# Lab notebook: a four-helix minibinder on a double-psi beta-barrel domain

The surface under the binder is a shallow patch of loops and strand edges, with a little helix at its rim. It belongs to an RlpA-like protein double-psi beta-barrel domain-containing protein from Bdelloidea (the sequence may be one domain of it). The binder is an 88-residue minibinder, and most of its contacts come from its first helix.

Target sequence: MFVSDLGGTFQGDATHYSVSAGYTACGTMHKDSEYVAALNDAQFDPYTPNGNPDLNRLCNKLIKVIGPKGSATVKVVDRCPGCQYGDLDLSQAAFQVAIGDLSIGRARISWSWL

Starting binder sequence: DFELMKRRDYGISEVIRYIRRKFKLSPDSPEYKILEKLRKIQKAIQKGLPKGGVEKKDLEKVKKELLKLAKKMDEKKRKELENLIKKI

The two are predicted to dock like this:
């Protein structure tokens, strides 16, 4: 399914988290080896109908993340409260590909919808 | 009942993510200890323990600790954290 209004390139900070620790906003469970992300609430919440984030149309959409080390294609599955516009909280696998060692913690990225 | 457990699990994850991004965490910090309690409750929910009472009491205690933490934050951050607490 295409959402033509998801154009543009965004910039923000990427952090990492253990996505396997619980259910995501999209209602799914994932392994830390999967390439997935939590999207900042400013960009996620406008598409959440009636407060039900698992019905959010952004769920399972792909983004291309470009960081200091490389790039990764990741799936949006989660919501990041406390993130700023443009921020992502990446799965550990995605962080390692785009940015590097988890000890880095936080780095500037750019990303766009695919 | 299963949907309630999923929503609490998700709500707990959101609080954990918020605190991790807003505070410096060390093993001795009160914020870190709150996160450890939240993780334990989340694991109990995931194991499908239909105990209600034990999990409810532990969750209510952690929610009170979270509300005390929220009172130390500026008004915008306090409201953000309080809204997340309502989900659990």
């Amino acid at each position: 399914m295409f959402v033509s209004d998801l154009g543009g390139t965004f910039q923000g900070d990427a952090t990492h988290y253990s996505v396997s620790a619980g259910y995501t906003a999209c209602g799914t469970m994932h392994k830390d080896s999967e390439y997935v992300a939590a999207l900042n609430d400013a960009q996620f919440d406008p598409y959440t109908p009636n407060g039900n984030p698992d019905l959010n149309r952004l769920c399972n959409k792909l983004i291309k993340v470009i960081g200091p080390k490389g790039s990764a294609t990741v799936k949006v599955v989660d919501r990041c409260p406390g993130c700023q516009y443009g921020d992502l909280d990446l799965s550990q696998a995605a962080f390692q590909v785009a940015i590097g060692d988890l000890s880095i913690g936080r780095a500037r990225i750019s990303w766009s919808w695919l | 009942d299963f949907e309630l457990m999923k929503r609490r699990d998700y709500g707990i994850s959101e609080v954990i993510r918020y605190i991790r991004r807003k505070f410096k965490l060390s093993p001795d910090s009160p914020e870190y200890k709150i996160l450890e309690k939240l993780r334990k409750i989340q694991k109990a929910i995931q194991k499908g323990l239909p105990k209600g009472g034990v999990e409810k009491k532990d969750l209510e205690k952690v929610k009170k600790e979270l509300l005390k933490l929220a009172k130390k934050m500026d008004e915008k951050k306090r409201k953000e954290l309080e809204n997340l607490i309502k989900k659990i």

All structures here were computer predictions, and each effect was judged from the modelled interface; nothing was measured in the laboratory.

The target patch has three neighbourhoods. The first is the loop Gly22-Tyr23-Thr24-Ala25, with Ala21 beside it and Pro53 nearby. The second is a charged strand region containing Asp78, Arg79 and Asp89, close to Tyr17 and Cys80. The third is the loop Pro81-Gly82-Cys83.

In the starting model, the binder's Lys6, Asp9 and Tyr10 lay over the first neighbourhood. Glu14 and Arg17 formed salt bridges with target Arg79 and Asp78. Tyr18, Arg21 and Lys22 reached the third. Helix 2 contributed Gln46, near target Ala21, and helix 4 contributed Leu84, against target Pro81. Each candidate below was compared with the baseline, meaning the best design up to that point.

## 1. D9T

Position 9 is on helix 1. In the starting design, Asp9 lay against target Gly22 and Tyr23 and hydrogen-bonded to the backbone of Tyr23. The substitution put a smaller, uncharged threonine there.

The candidate was expected to be a stronger binder, and D9T was carried into the baseline. Thr9 kept the contact with Gly22 and the hydrogen bond to the Tyr23 backbone. Elsewhere, binder Phe2 now touched Tyr23 and Arg17 touched Ala38, while Gln46 lost its hydrogen bond to the Ala21 backbone. A likely reason is that threonine supplied the same hydrogen bond without burying a negative charge.

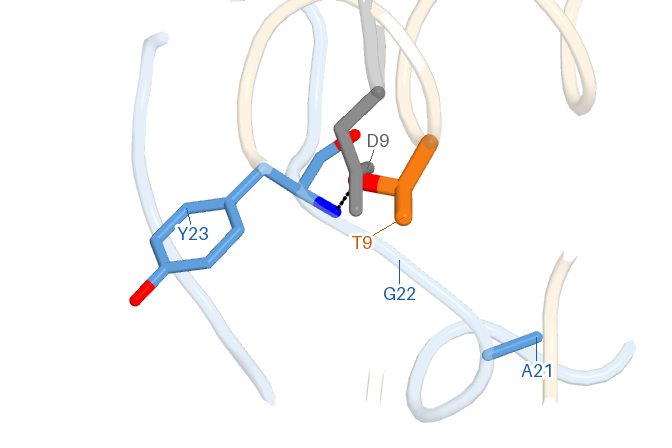
Close-up of D9T, with the old side chain in gray, the new one in orange and target residues Ala21, Gly22 and Tyr23 in blue. Only one of the repeated predictions is pictured each time, with dashes for its possible hydrogen bonds; the text counts only contacts that most of the models share.

## 2. R20H

Arg20, on helix 1, hydrogen-bonded to the backbone of target His16 and formed a salt bridge with target Asp89. The substitution replaced it with histidine, which is shorter and much less reliably charged.

The predicted effect was strongly negative, so the baseline stood. His20 made no lasting contact with the target. Thr9 also lost its contacts with Gly22 and Tyr23, although Lys6 gained one with Gly27. The loss of a firm positive charge opposite Asp89 probably accounts for much of the drop.

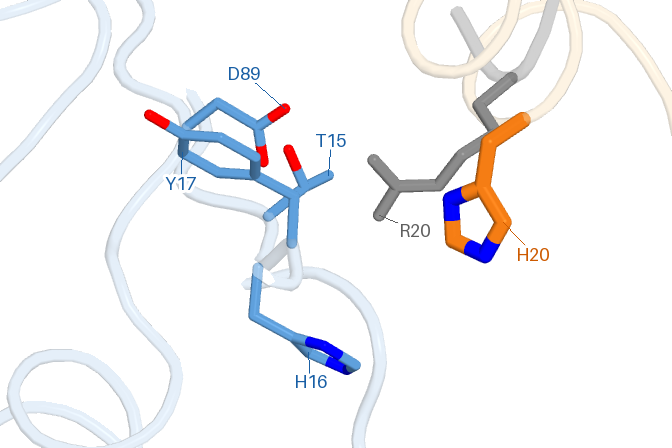
Close-up of R20H with target residues Thr15, His16, Tyr17 and Asp89.

## 3. F2V

Phe2 sits near the start of helix 1, where its ring rested against target Tyr23. Valine is also hydrophobic, but smaller and not aromatic.

By the score, this candidate was level with the baseline, which was kept. Val2 no longer held on to Tyr23. Since losing the contact cost so little, it was probably a minor one.

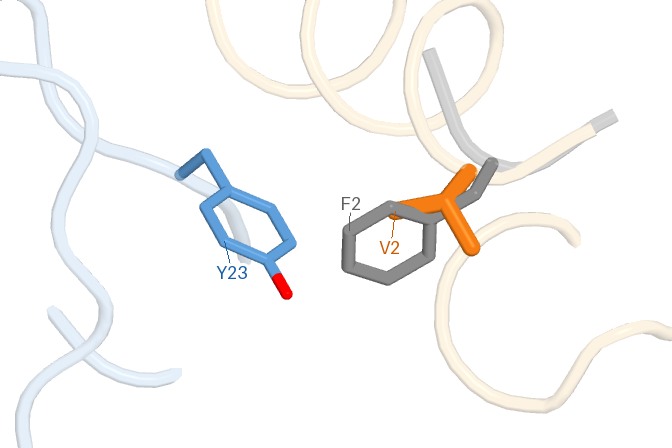
Close-up of F2V with target residue Tyr23.

## 4. F2L

The same Phe2, still against target Tyr23, was exchanged for leucine, which is larger than valine but again lacks a ring.

No meaningful change was predicted, and the baseline stayed in place. Leu2 made only a marginal contact with Tyr23. Gln46 gained a hydrogen bond to the Gly22 backbone, while Arg17 lost its contact with Tyr17. The result again suggests that an aromatic ring is not essential at this edge.

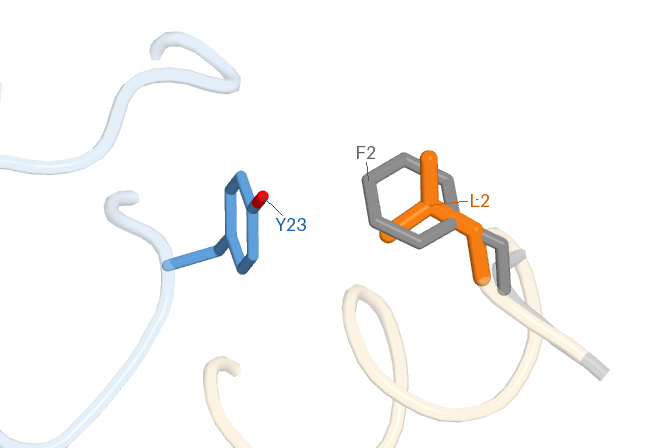
Close-up of F2L with target residue Tyr23.

## 5. E14V

Glu14 lies midway along helix 1. It formed a salt bridge with target Arg79 and also touched Pro81. Valine offers a hydrophobic side chain with no charge.

The candidate was expected to be a much weaker binder, and it was set aside. Its predicted interface was too uncertain for any new contacts to be read from it. The plainest inference is that valine could not answer the positive charge of Arg79.

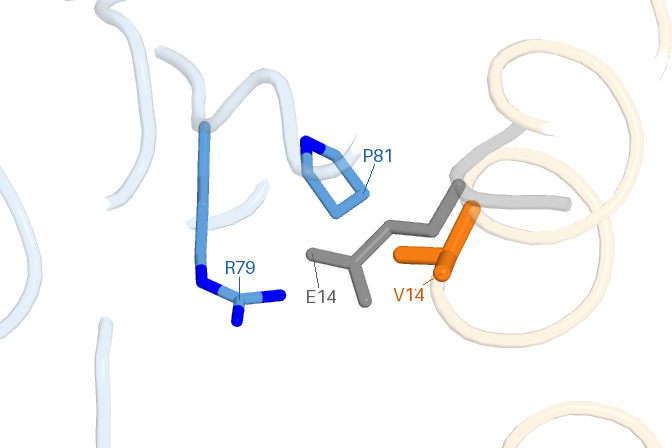
Close-up of E14V with target residues Arg79 and Pro81.

## 6. K6E

Lys6, in the first part of helix 1, lay against target Tyr23. The substitution to glutamate reversed its charge.

This was far inferior by the score, and the baseline did not change. The placement of Glu6 was not reliable enough to describe its contacts. The reversed charge may have suited this part of the target badly, but the model does not show how.

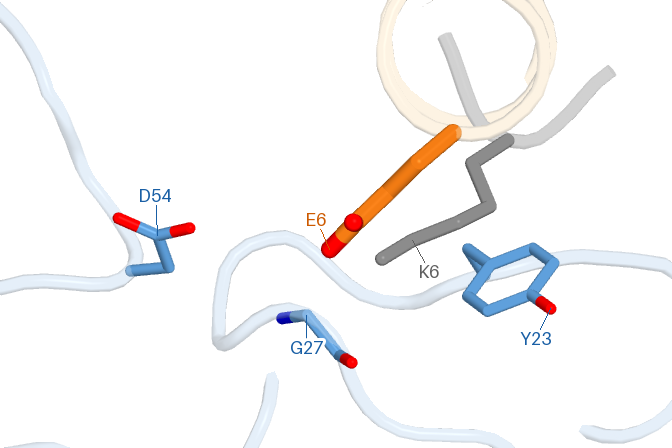
Close-up of K6E with target residues Tyr23, Gly27 and Asp54.

## 7. V54I

Val54 is in a loop of the binder, away from the interface, and had no lasting contact with the target. Isoleucine is a slightly larger side chain of the same hydrophobic kind.

The predicted effect was close to nil, so V54I was not carried forward. Ile54 did not reach the target either. A small change outside the contact surface would be expected to matter little.

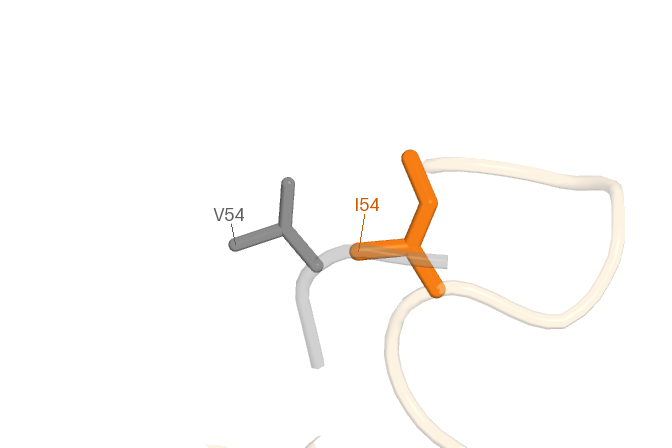
Close-up of V54I, where no target residue is near enough to be drawn.

## 8. Y18L

Tyr18, on helix 1, lay across target Pro81 and Gly82. Leucine keeps a hydrophobic side chain but removes both the ring and the hydroxyl group.

A much weaker binder was predicted, and the baseline was retained. Leu18 still touched Pro81 but no longer Gly82. Neighbouring Arg17 lost its contact with Tyr17 and its salt bridge with Asp89. Leucine's smaller reach probably covered this loop less well.

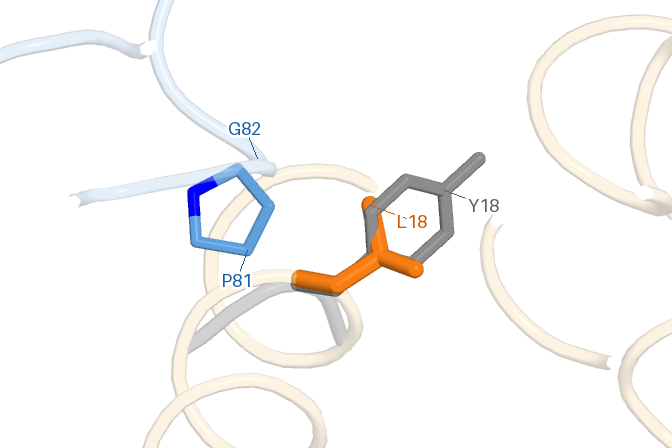
Close-up of Y18L with target residues Pro81 and Gly82.

## 9. E14N

Position 14 was revisited with asparagine, which is polar like glutamate but shorter and uncharged. The baseline Glu14 still paired with target Arg79 and touched Pro81.

The candidate was inferior by the score, plainly though not drastically, and was not adopted. Asn14 kept the contact with Pro81 but lost the salt bridge. Tyr18 also lost its contact with Pro81, and Arg17 its contact with Ala38. Polarity alone was apparently no substitute for a negative charge facing Arg79.

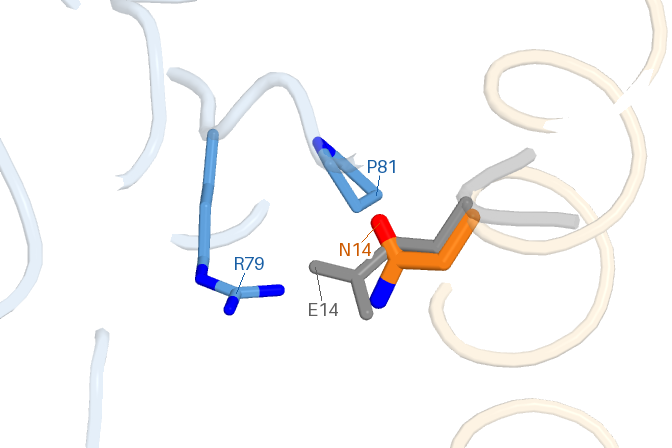
Close-up of E14N with target residues Arg79 and Pro81.

## 10. Y18A

Here Tyr18, resting on target Pro81 and Gly82, was cut back to alanine, which removed nearly all of its side chain.

The predicted effect was strongly negative, leaving the baseline as it was. The modelled interface was too doubtful to assign contacts to Ala18. Alanine is too small to replace the surface that tyrosine had covered, which probably explains the loss.

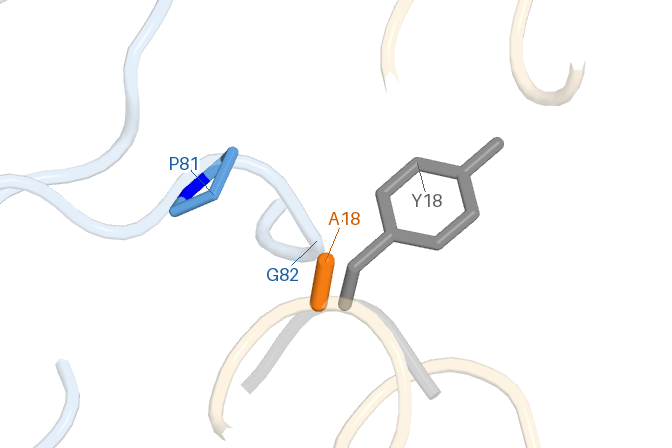
Close-up of Y18A with target residues Pro81 and Gly82.

## 11. Q42A

Gln42, on helix 2, touched target Ala21. Alanine is shorter and has no polar group.

This candidate was expected to bind far more weakly, and the baseline remained. Ala42 kept only a trace of contact with Ala21. The binder's Met5 and Thr9 lost contacts with Tyr23, while Arg20, Arg39 and Gln46 gained contacts with Tyr17, Ala21 and Met29 respectively. The shorter side chain explains the local loss, but the contacts do not fully account for so large a drop.

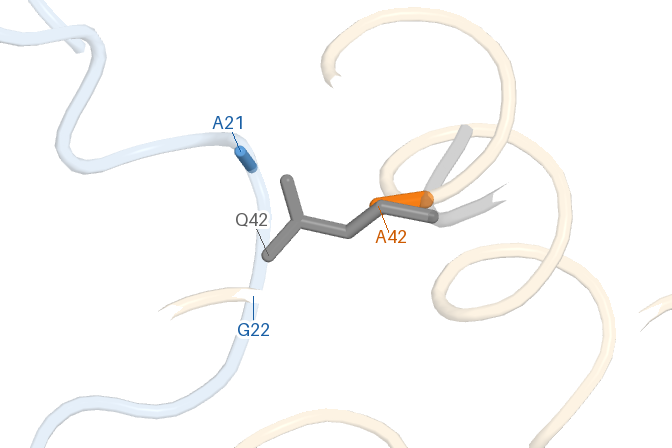
Close-up of Q42A with target residues Ala21 and Gly22.

## 12. Y18R

Tyr18 was next exchanged for arginine, a long side chain but a positively charged one. The tyrosine it replaced lay on target Pro81 and Gly82.

The candidate was much inferior by the score, and the baseline held. No dependable contacts could be read for Arg18. Length without an aromatic ring was evidently not enough, and a positive charge may have been unwelcome with target Arg79 in the same region.

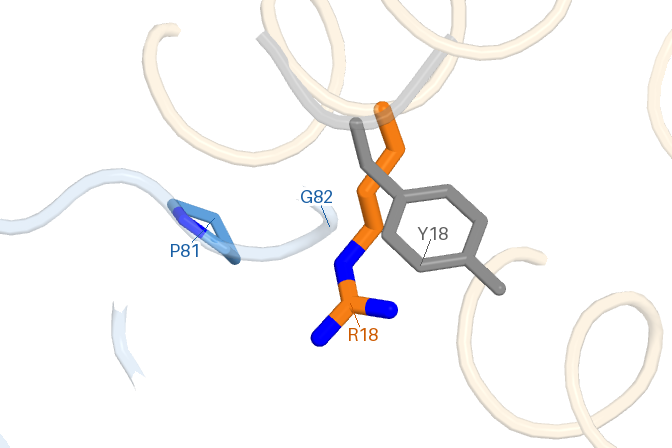
Close-up of Y18R with target residues Pro81 and Gly82.

## 13. K22R

Lys22, towards the end of helix 1, touched target Gly82. Arginine keeps the positive charge but has a bulkier end group.

The prediction was essentially unchanged, and lysine stayed in the baseline. Arg22 made only light contact with Gly82 and Gln84. With the charge preserved and only a modest contact at stake, a neutral result is reasonable.

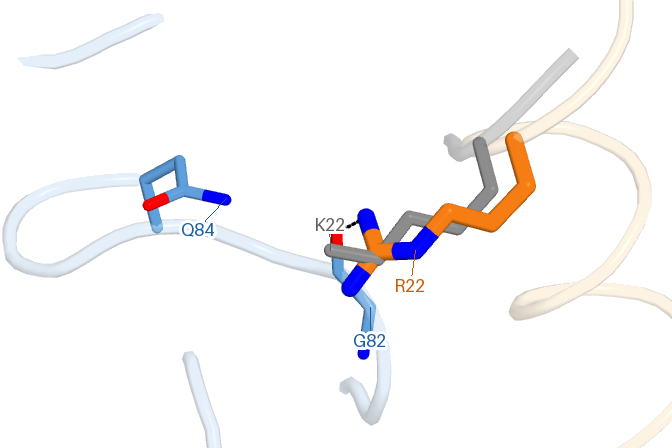
Close-up of K22R with target residues Gly82 and Gln84.

## 14. Q46M

Gln46 is on helix 2. In the baseline it only grazed target Ala21, Gly22 and Met29. Methionine is similar in length but hydrophobic.

The predicted effect was positive, and Q46M joined D9T in the baseline. Met46 made fuller contact with Ala21, Gly22 and Met29, and added Tyr23. A flexible, nonpolar side chain probably suited these largely nonpolar neighbours better than an amide did.

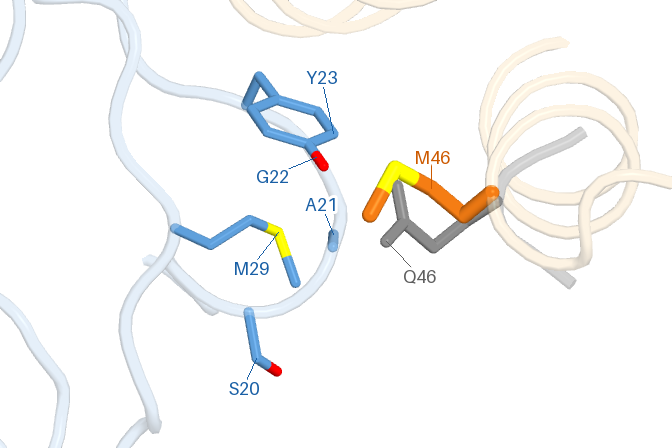
Close-up of Q46M with target residues Ser20, Ala21, Gly22, Tyr23 and Met29.

## 15. Y10H

Tyr10, on helix 1, lay against target Thr24, Ala25 and Pro53. Histidine is also aromatic, but smaller and more polar.

By the score, the two were about equal, so tyrosine was kept. His10 still touched Thr24 and Ala25 and gained a hydrogen bond to the Ala25 backbone, but it lost Pro53. The gain and the loss may have roughly cancelled.

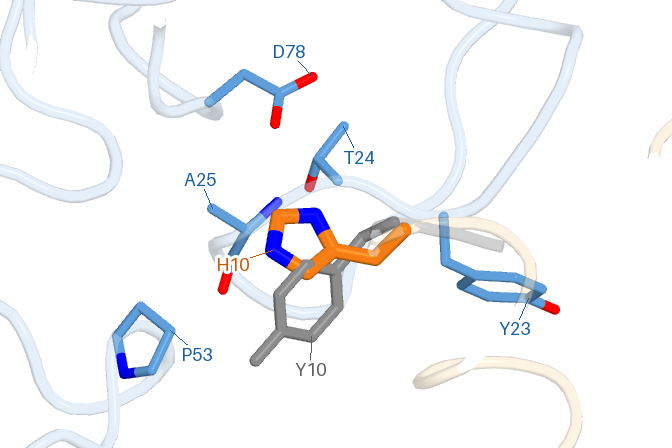
Close-up of Y10H with target residues Tyr23, Thr24, Ala25, Pro53 and Asp78.

## 16. Y18R

This substitution was repeated now that the baseline also carried Q46M. Tyr18 still rested on target Pro81 and Gly82.

Once more the candidate was expected to be a much weaker binder, and it was dropped. The position of Arg18 was again too uncertain to interpret. The improved contact from helix 2 did not rescue the change, which fits a local need for tyrosine's broad ring.

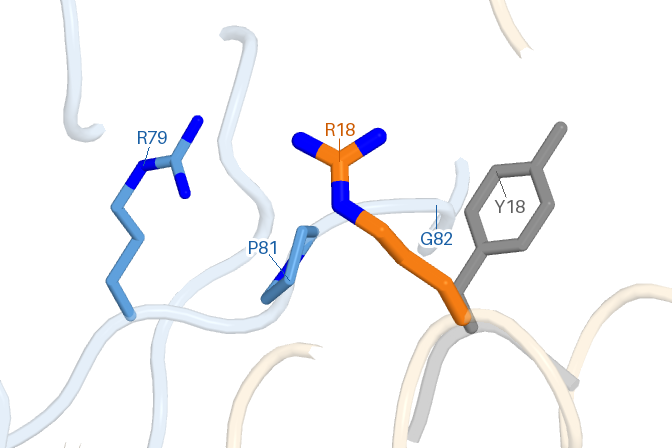
Close-up of Y18R in the updated baseline with target residues Arg79, Pro81 and Gly82.

## 17. F2M

Phe2, touching target Tyr23, was replaced by methionine, which is flexible and hydrophobic but not aromatic.

There was no real difference in the prediction, and phenylalanine remained. Met2 had only slight contact with Tyr23. Like valine and leucine before it, methionine suggests that this position is tolerant.

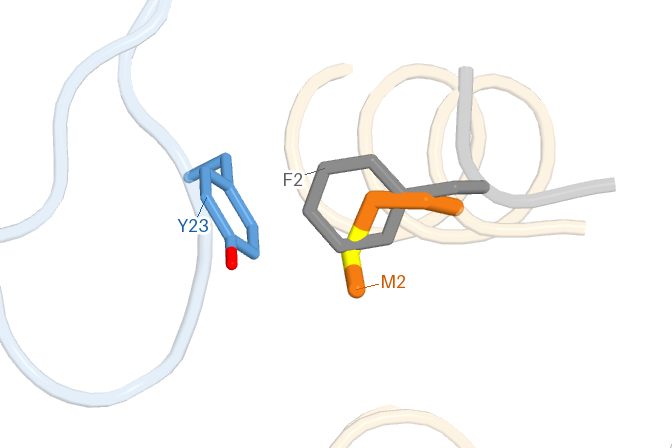
Close-up of F2M with target residue Tyr23.

## 18. R21M

Arg21, on helix 1, touched target Thr15, Gly82, Cys83 and Asp87. It hydrogen-bonded to Thr15 and formed a salt bridge with Asp87, but it also sat near the like charge of Arg106. Methionine removes the charge and keeps a long side chain.

The candidate was superior by the score, and R21M entered the baseline. Met21 touched Thr15, Cys80, Gly82 and Cys83. Relief from the repulsion of Arg106, together with a better match to the cysteines and glycine, probably outweighed the lost salt bridge.

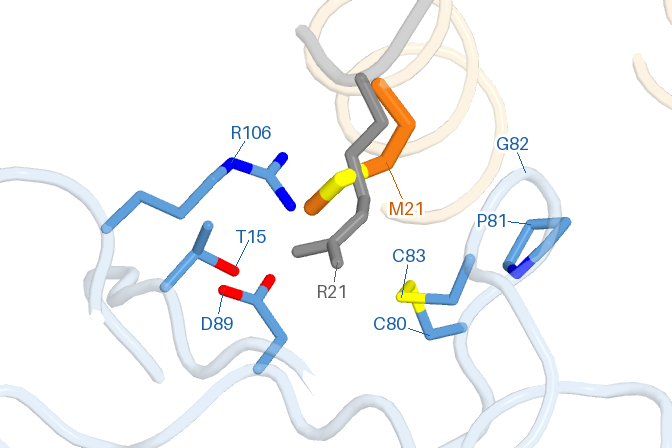
Close-up of R21M with target residues Thr15, Cys80, Pro81, Gly82, Cys83, Asp89 and Arg106.

## The final design

The best design overall carried D9T+Q46M+R21M and was predicted to be a far stronger binder than the starting design, with a confidently modelled interface.

Final binder sequence: DFELMKRRTYGISEVIRYIRMKFKLSPDSPEYKILEKLRKIQKAIMKGLPKGGVEKKDLEKVKKELLKLAKKMDEKKRKELENLIKKI

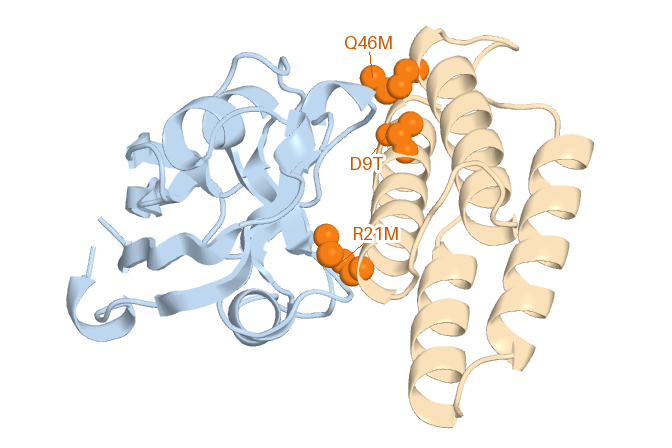
The whole final complex, with the target in pale blue, the binder in pale orange and the side chains that differ from the start as orange spheres.

## What this target wants from a binder

The predictions favor a first helix that carries most of the interface, with charge used only where the target offers a partner. Position 14 needs a negative charge for target Arg79: both valine and asparagine were predicted to be worse. Position 20 favors arginine, which can reach Asp89 and the His16 backbone; histidine did not. Arg17 also pairs with Asp78 and Asp89 in the final model, but it was never varied, so its importance is only inferred. At position 6 the predictions favor lysine over glutamate.

Position 18 calls for tyrosine over Pro81 and Gly82. Leucine, alanine and arginine all fell far short, so neither greasiness nor length alone was enough.

Some polar side chains were better replaced. Threonine at 9, methionine at 46 and methionine at 21 were each predicted to help when introduced singly. Methionine suits the surface around Ala21, Gly22 and Met29, and also the one around Cys80, Gly82 and Cys83. This is not a rule for every polar residue, because shortening Gln42 to alanine was strongly unfavorable.

Positions 2, 10 and 22 tolerated the related side chains tried there, as did position 54 outside the interface, so they offer room for adjustment but little predicted gain so far. The changes to avoid are those that remove the charge facing Arg79 or Asp89, or the tyrosine over Pro81 and Gly82.